Researcher: The target is a DUF2147 domain-containing protein from Brumimicrobium.

Target sequence: MMSFFTFSQSIEGVWETYDDDSGELKSEVKIYIKNGKLYGKIIELHNLDVPLKDALCYLCTDYRKDKHVIGMEIITGLKKSGNDWKADDALLDPNNGKLYDATFWLINDDKLAVRGYVGWFFRTQYWVRK

Starting binder: DELEALIEEFRRTQDLTREQARAFAREFMRVARREYGVGDPAATREVYRREFSFGNIRDLRKPQ

Modelled complex:
């Protein structure tokens, strides 16, 4: 019996992020599922104002403080809830070292919605599959 | 004006109605005051553009 592959519906993979103003590619984030939870780490940085050796999370306040942004886990332990993945304090912004409550969902096979919250305010970004 | 620019940015980037974007601007100005110490719409817009960037790495400046 031949099984169908449903790769196009998986949230896992490498996702590209782009600057809203310049349109430049800024990073690549590898998203993966481990023990039923969603994780993600930055695997590449592009078009930085500083050398890669200086691309550290200076403003982080936990175990990530002063660590290289390349390889850093910025998406931590989101739980599946219907078609969404959610968790509190699960999305790190390395620019300011702050953690946000997060909701992730696929718009389509190649477009991921990434939403961070402060109170009821939120910002949604759309990442593109590599 | 600067407030209208902030409202328009939320409307466009978050796919909101103008009424919703105005409410967003009000709430985010409150967040910006509380979390970042800024009180005017132009400074608030800069906080929004630079800080809520998740994966979009721009400024990784060493603190003084």
């Amino acid at each position: 019996m031949m099984s169908f592959f449903t790769f196009s519906q998986s949230i896992e993979g490498v996702w590209e992020t782009y600057d809203d103003d310049s349109g430049e590619l800024k990073s690549e984030v590898k998203i993966y599922i481990k023990n039923g939870k969603l994780y993600g780490k930055i695997i590449e940085l592009h078009n930085l104002d500083v050398p890669l050796k200086d691309a550290l999370c200076y403003l982080c306040t936990d175990y990530r403080k002063d660590k290289h942004v390349i390889g850093m886990e910025i998406i931590t332990g989101l739980k599946k809830s219907g078609n969404d993945w959610k968790a509190d304090d699960a999305l790190l912004d390395p620019n300011n070292g702050k953690l946000y409550d997060a909701t992730f969902w696929l718009i389509n096979d190649d477009k991921l919605a990434v939403r961070g919250y402060v109170g009821w305010f939120f910002r949604t970004q759309y990442w593109v599959r590599k | 004006d600067e407030l209208e620019a902030l409202i328009e940015e939320f409307r466009r980037t978050q796919d909101l109605t103008r009424e919703q974007a105005r409410a967003f601007a009000r709430e985010f100005m409150r967040v910006a005051r509380r979390e970042y110490g800024v009180g005017d719409p132009a400074a608030t817009r800069e906080v929004y553009r630079r800080e809520f960037s998740f994966g979009n790495i721009r400024d990784l400046r060493k603190p003084q």

Modeller: All structures and binding outcomes here are computed predictions, not measurements.

Researcher: Up, down or flat: predicted binding after mutating binder Glu51 to Arg?

Modeller: Up, so this becomes the parent sequence. In helix 3, glutamate hydrogen-bonds to target Asn96 but sits near the negative Asp93. Arginine instead hydrogen-bonds to target Tyr100 and rests against Val118 and the like-charged Lys98. Relieving the repulsion from Asp93 plausibly helps.

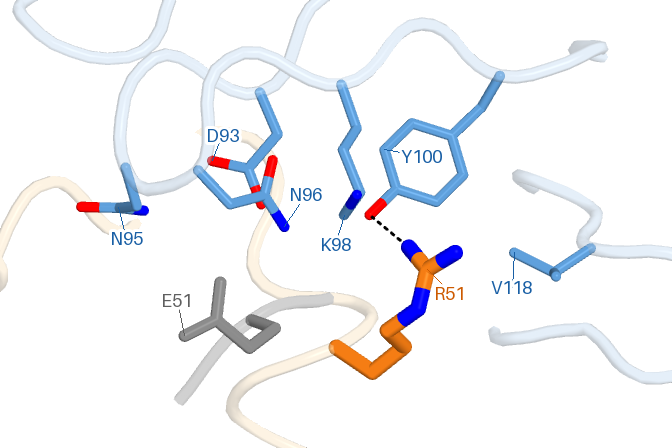
Binder Glu51 (gray) to Arg (orange), with target residues in blue, including Asp93, Lys98 and Tyr100. In every panel, a dashed line is a polar contact in that particular model; the discussion ignores those that don't recur across predictions.

Researcher: Is Lys62 to Glu an upgrade over the parent sequence?

Modeller: No, it's a predicted sideways move, and isn't kept. Either loop residue lies against target Tyr58, a contact apparently indifferent to charge.

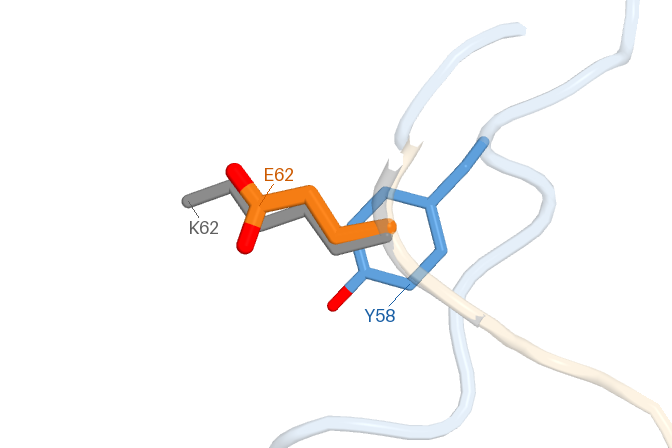
Binder Lys62 to Glu, beside target Tyr58.

Researcher: Does Gln14 to Trp strengthen or weaken the complex?

Modeller: It greatly weakens the modelled complex. Glutamine, in helix 1, touches target Arg123 and hydrogen-bonds to Thr124. Tryptophan meets target Phe121 and Phe122 instead, while binder Phe24 loses Phe121. The bulky ring may disturb the fit.

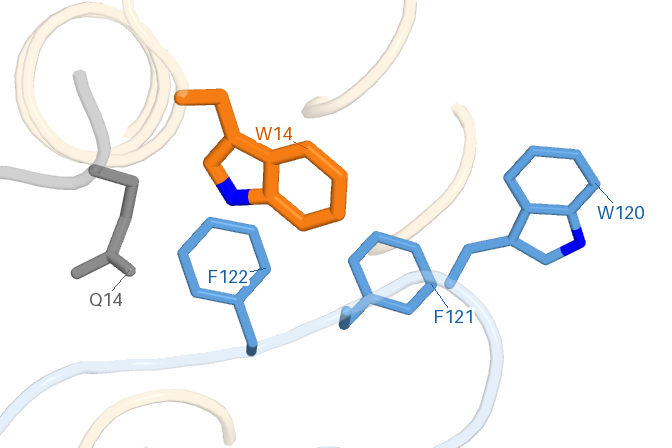
Binder Gln14 to Trp near target Trp120, Phe121 and Phe122, with the old binder overlaid on the new pose.

Researcher: What's the verdict on Phe24 to Arg with Arg51 to Ile?

Modeller: Unfavourable, with much weaker predicted binding. Position 24, in helix 2, trades target Phe122 for Trp120 and brings charge to an aromatic patch. Isoleucine keeps the backbone bond to target Tyr100 but loses arginine's other contacts. Either mutation could be responsible.

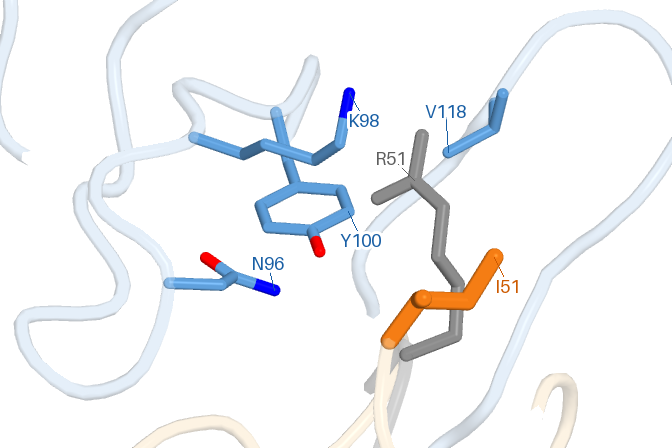
Binder Arg51 to Ile, with target Lys98, Tyr100 and Val118.

Researcher: Is binding up, down or flat after Tyr48 to Asp?

Modeller: Sharply down in the prediction. This helix 3 tyrosine lies against target Phe122 and Arg123 and hydrogen-bonds to the Phe122 backbone. A short, charged aspartate probably cannot substitute, though this candidate's placement is too uncertain to describe new contacts.

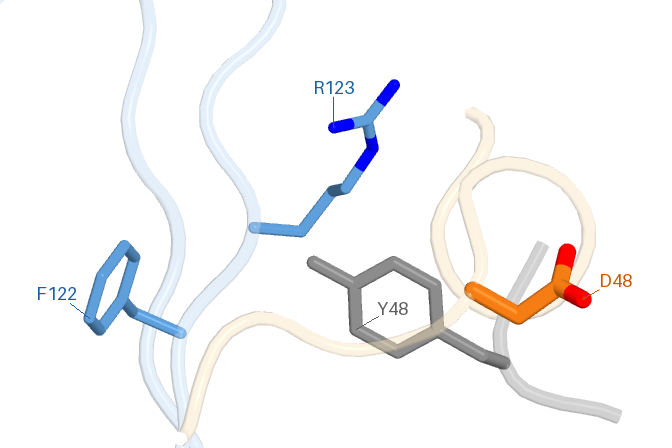
Binder Tyr48 to Asp, with target Phe122 and Arg123.

Researcher: Is Phe28 to Met with Lys62 to Gln an upgrade?

Modeller: No, predicted binding holds level, so the parent sequence stays. Methionine preserves helix 2's contact with target Phe121, and glutamine preserves the loop's contact with target Tyr58. Another hydrophobic side chain seems acceptable at 28.

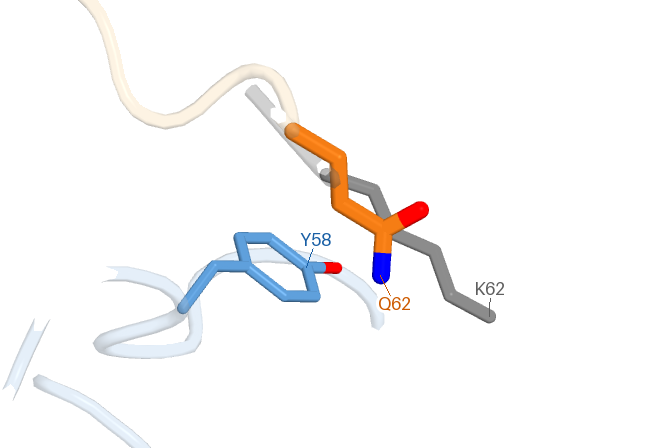
Binder Lys62 to Gln, beside target Tyr58.

Researcher: Do Arg51 to Tyr and Pro63 to Lys strengthen or weaken the complex?

Modeller: Neither, as modelled, and they aren't kept. Tyrosine retains target Val118 and the backbone bond to Tyr100, suggesting that position 51 needn't be positive. In the loop, Lys63 loses target Tyr58 but keeps Leu59.

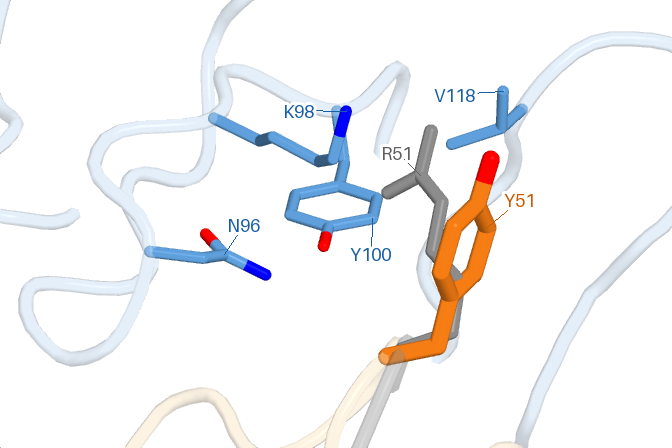
Binder Arg51 to Tyr, with target Asn96, Tyr100 and Val118.

Researcher: What's the verdict on Gln14 to Gly?

Modeller: Neutral. Predicted binding is about the same, so glutamine stays. Glycine gives up target Arg123 and Thr124, but binder Glu9 forms a salt bridge with the former and binder Thr13 a backbone hydrogen bond with the latter. These neighbours may compensate, which they don't with tryptophan.

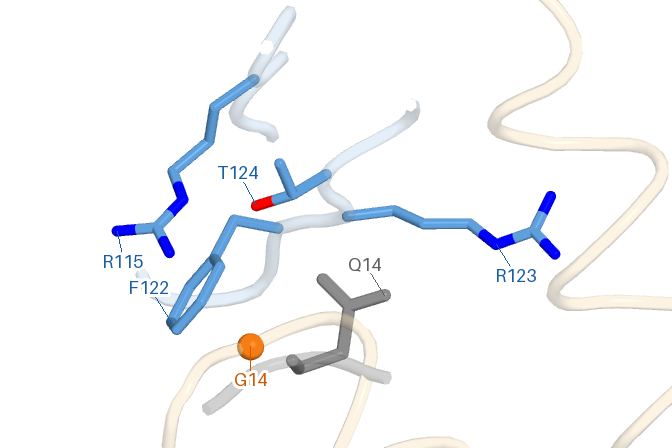
Binder Gln14 to Gly, with target Arg115, Phe122, Arg123 and Thr124.

Researcher: Up, down or flat after Phe24 to Val and Leu60 to Phe?

Modeller: Predicted binding is far down. The larger loop residue at 60 adds target Leu48, Val50, Leu56 and Tyr58 to its contacts. However, Val24 loses target Phe122, and binder Gln14 loses its bonds to target Thr124. Both losses also occur in the Arg24 candidate, which casts suspicion on position 24 without isolating it.

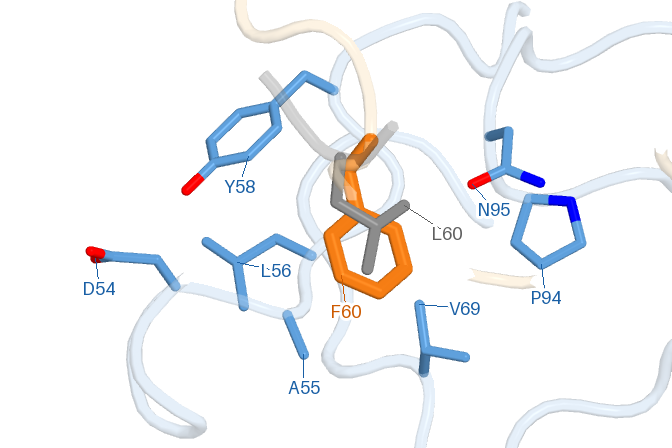
Binder Leu60 to Phe, with target Ala55, Leu56, Tyr58, Val69 and Pro94.

Researcher: Is Arg11 to Ala with Asp59 to Tyr an upgrade?

Modeller: Yes, a predicted upgrade, and both join the parent sequence. Position 11, in helix 1, has no lasting target contact either way. In the loop, Tyr59 keeps the backbone bond to target Asn95 and now also rests against that residue. The ring's added surface may help, but the mutations' effects can't be separated.

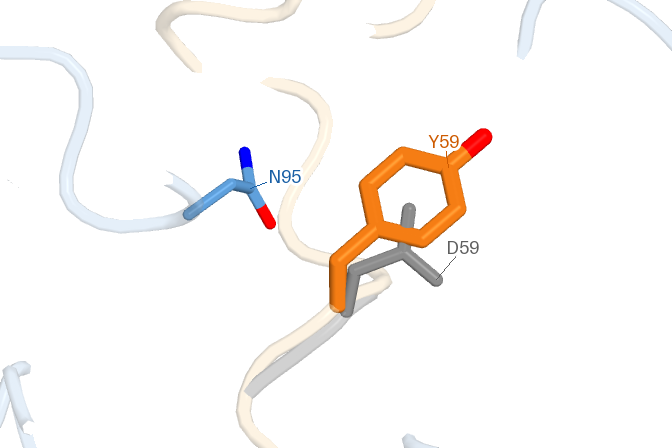
Binder Asp59 to Tyr, beside target Asn95.

Researcher: Does Arg61 to Met strengthen or weaken the complex?

Modeller: It weakens the predicted complex. This loop position exchanges a salt bridge with target Asp49 for contact with target Leu59. The hydrophobic contact apparently doesn't repay the lost charge pair.

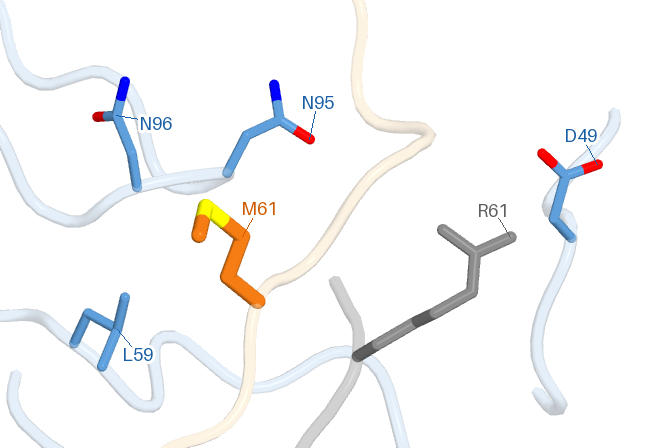
Binder Arg61 to Met, with target Asp49 and Leu59.

Researcher: What's the verdict on Phe52 to Tyr?

Modeller: Unfavourable, with far weaker computed binding. Both loop rings nestle among target Tyr100, Val118, Phe121, Phe122 and Arg123. Binder Arg51 loses a backbone bond to target Asn96, but the contacts hardly explain such a drop. Burying a polar hydroxyl may be costly.

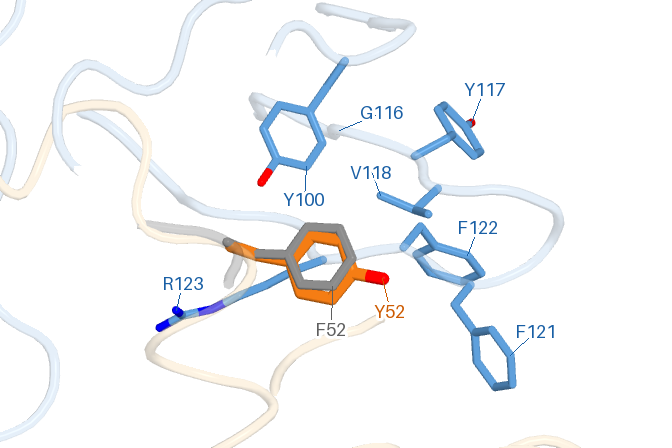
Binder Phe52 to Tyr, among target Tyr100, Val118, Phe121, Phe122 and Arg123.

Researcher: Up, down or flat after Leu60 to Ala?

Modeller: Down, by prediction. Leucine reaches target Ala55, Val69 and Pro94, whereas alanine reaches only Ala55, probably leaving this hydrophobic patch underfilled.

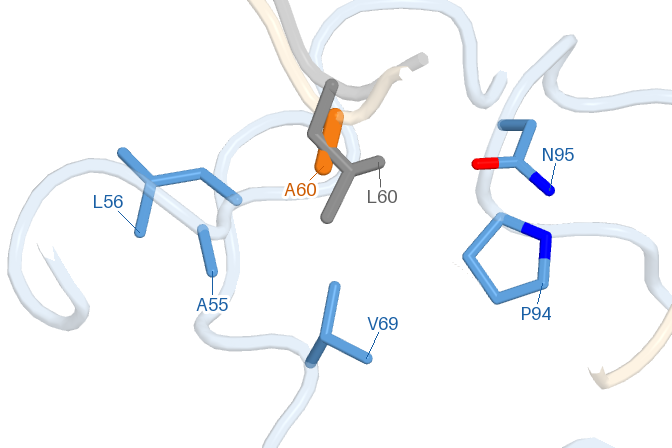
Binder Leu60 to Ala, with target Ala55, Val69 and Pro94.

Researcher: Is Phe24 to Trp with Phe52 to Gln an upgrade?

Modeller: No, it's a large predicted downgrade. Both phenylalanines touch target Phe121 and Phe122 in the parent sequence. Extra bulk at 24 or polarity at 52 could disrupt that cluster, but the candidate has no reliable docked arrangement to show which.

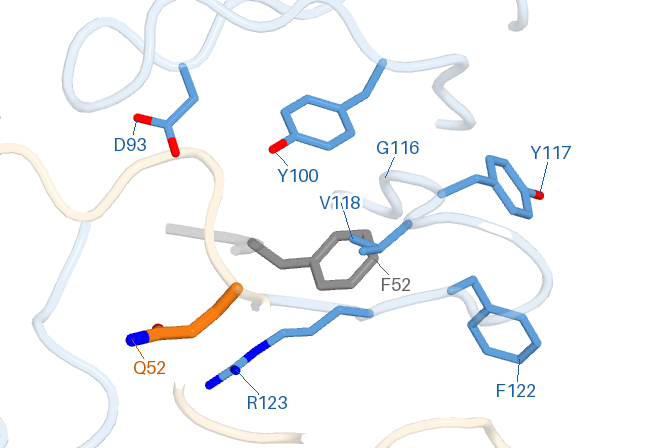
Binder Phe52 to Gln, with target Tyr100, Val118, Phe122 and Arg123.

Researcher: Do Ala25 to Val and Val31 to Ala strengthen or weaken the complex?

Modeller: They strengthen the modelled complex, and both are kept. In helix 2, position 25 has no persistent target contact before or after, while 31 loses target Phe121. Elsewhere, binder Arg49 gains contact with target Arg123 and binder Lys62 forms a salt bridge with target Asp54, though other contacts disappear. The benefit may be indirect, and neither mutation can be credited alone.

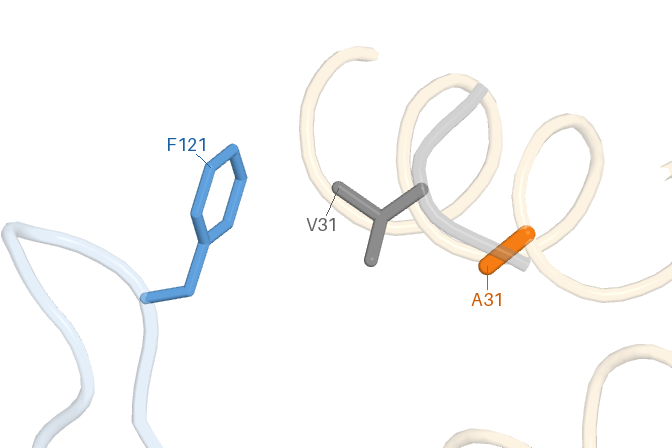
Binder Val31 to Ala, with target Phe121.

Researcher: What's the verdict on Phe54 to His?

Modeller: Unfavourable, with much weaker binding expected. In the loop, histidine keeps target Leu91, Gln125 and the backbone bond to Asp93, but loses Tyr100 and Gly116. Salt bridges to target Asp21 and Asp54 are lost elsewhere too. The smaller, more polar ring probably fills this site poorly.

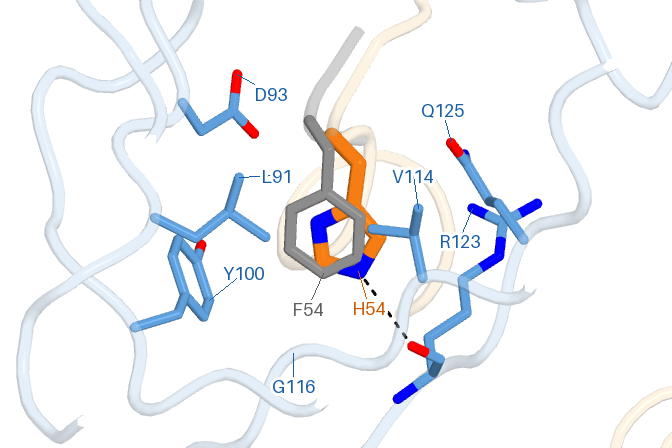
Binder Phe54 to His, with target Leu91, Tyr100, Gly116 and Gln125.

Researcher: Which candidate is best overall?

Modeller: The one combining Arg11 to Ala, Ala25 to Val, Val31 to Ala, Glu51 to Arg and Asp59 to Tyr. Its predicted binding is far better than the starting binder's, and its interface is modelled with confidence.

Final binder: DELEALIEEFARTQDLTREQARAFVREFMRAARREYGVGDPAATREVYRRRFSFGNIRYLRKPQ

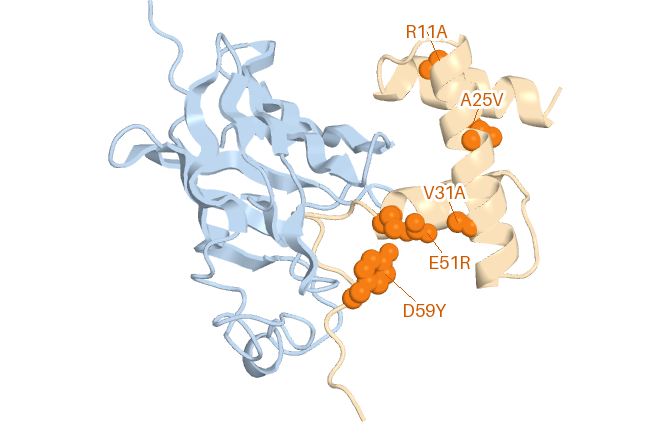
The final complex, with the target pale blue, the binder pale orange and side chains differing from the start as orange spheres.

Researcher: What does this target want from a binder?

Modeller: The predictions favour a loop anchored by backbone hydrogen bonds and hydrophobic side chains. Binder Phe52 and Phe54 suit the surface around target Tyr100, and binder Leu60 suits target Ala55 and Val69. From the helices, binder Phe24 and a hydrophobic residue at 28 cover target Phe121, while binder Tyr48 engages target Phe122 and Arg123.

On the binder, they also favour arginine over glutamate at 51, with tyrosine apparently tolerated, and arginine over methionine at 61. Tyr59 with Ala11, and Val25 with Ala31, are supported only as pairs. Position 62 accepts varied polar side chains, at least before its salt bridge appears.

The predictions argue against tryptophan at 14, aspartate at 48, added polarity at 52 or 54, shrinking Leu60 and, less certainly, replacing Phe24.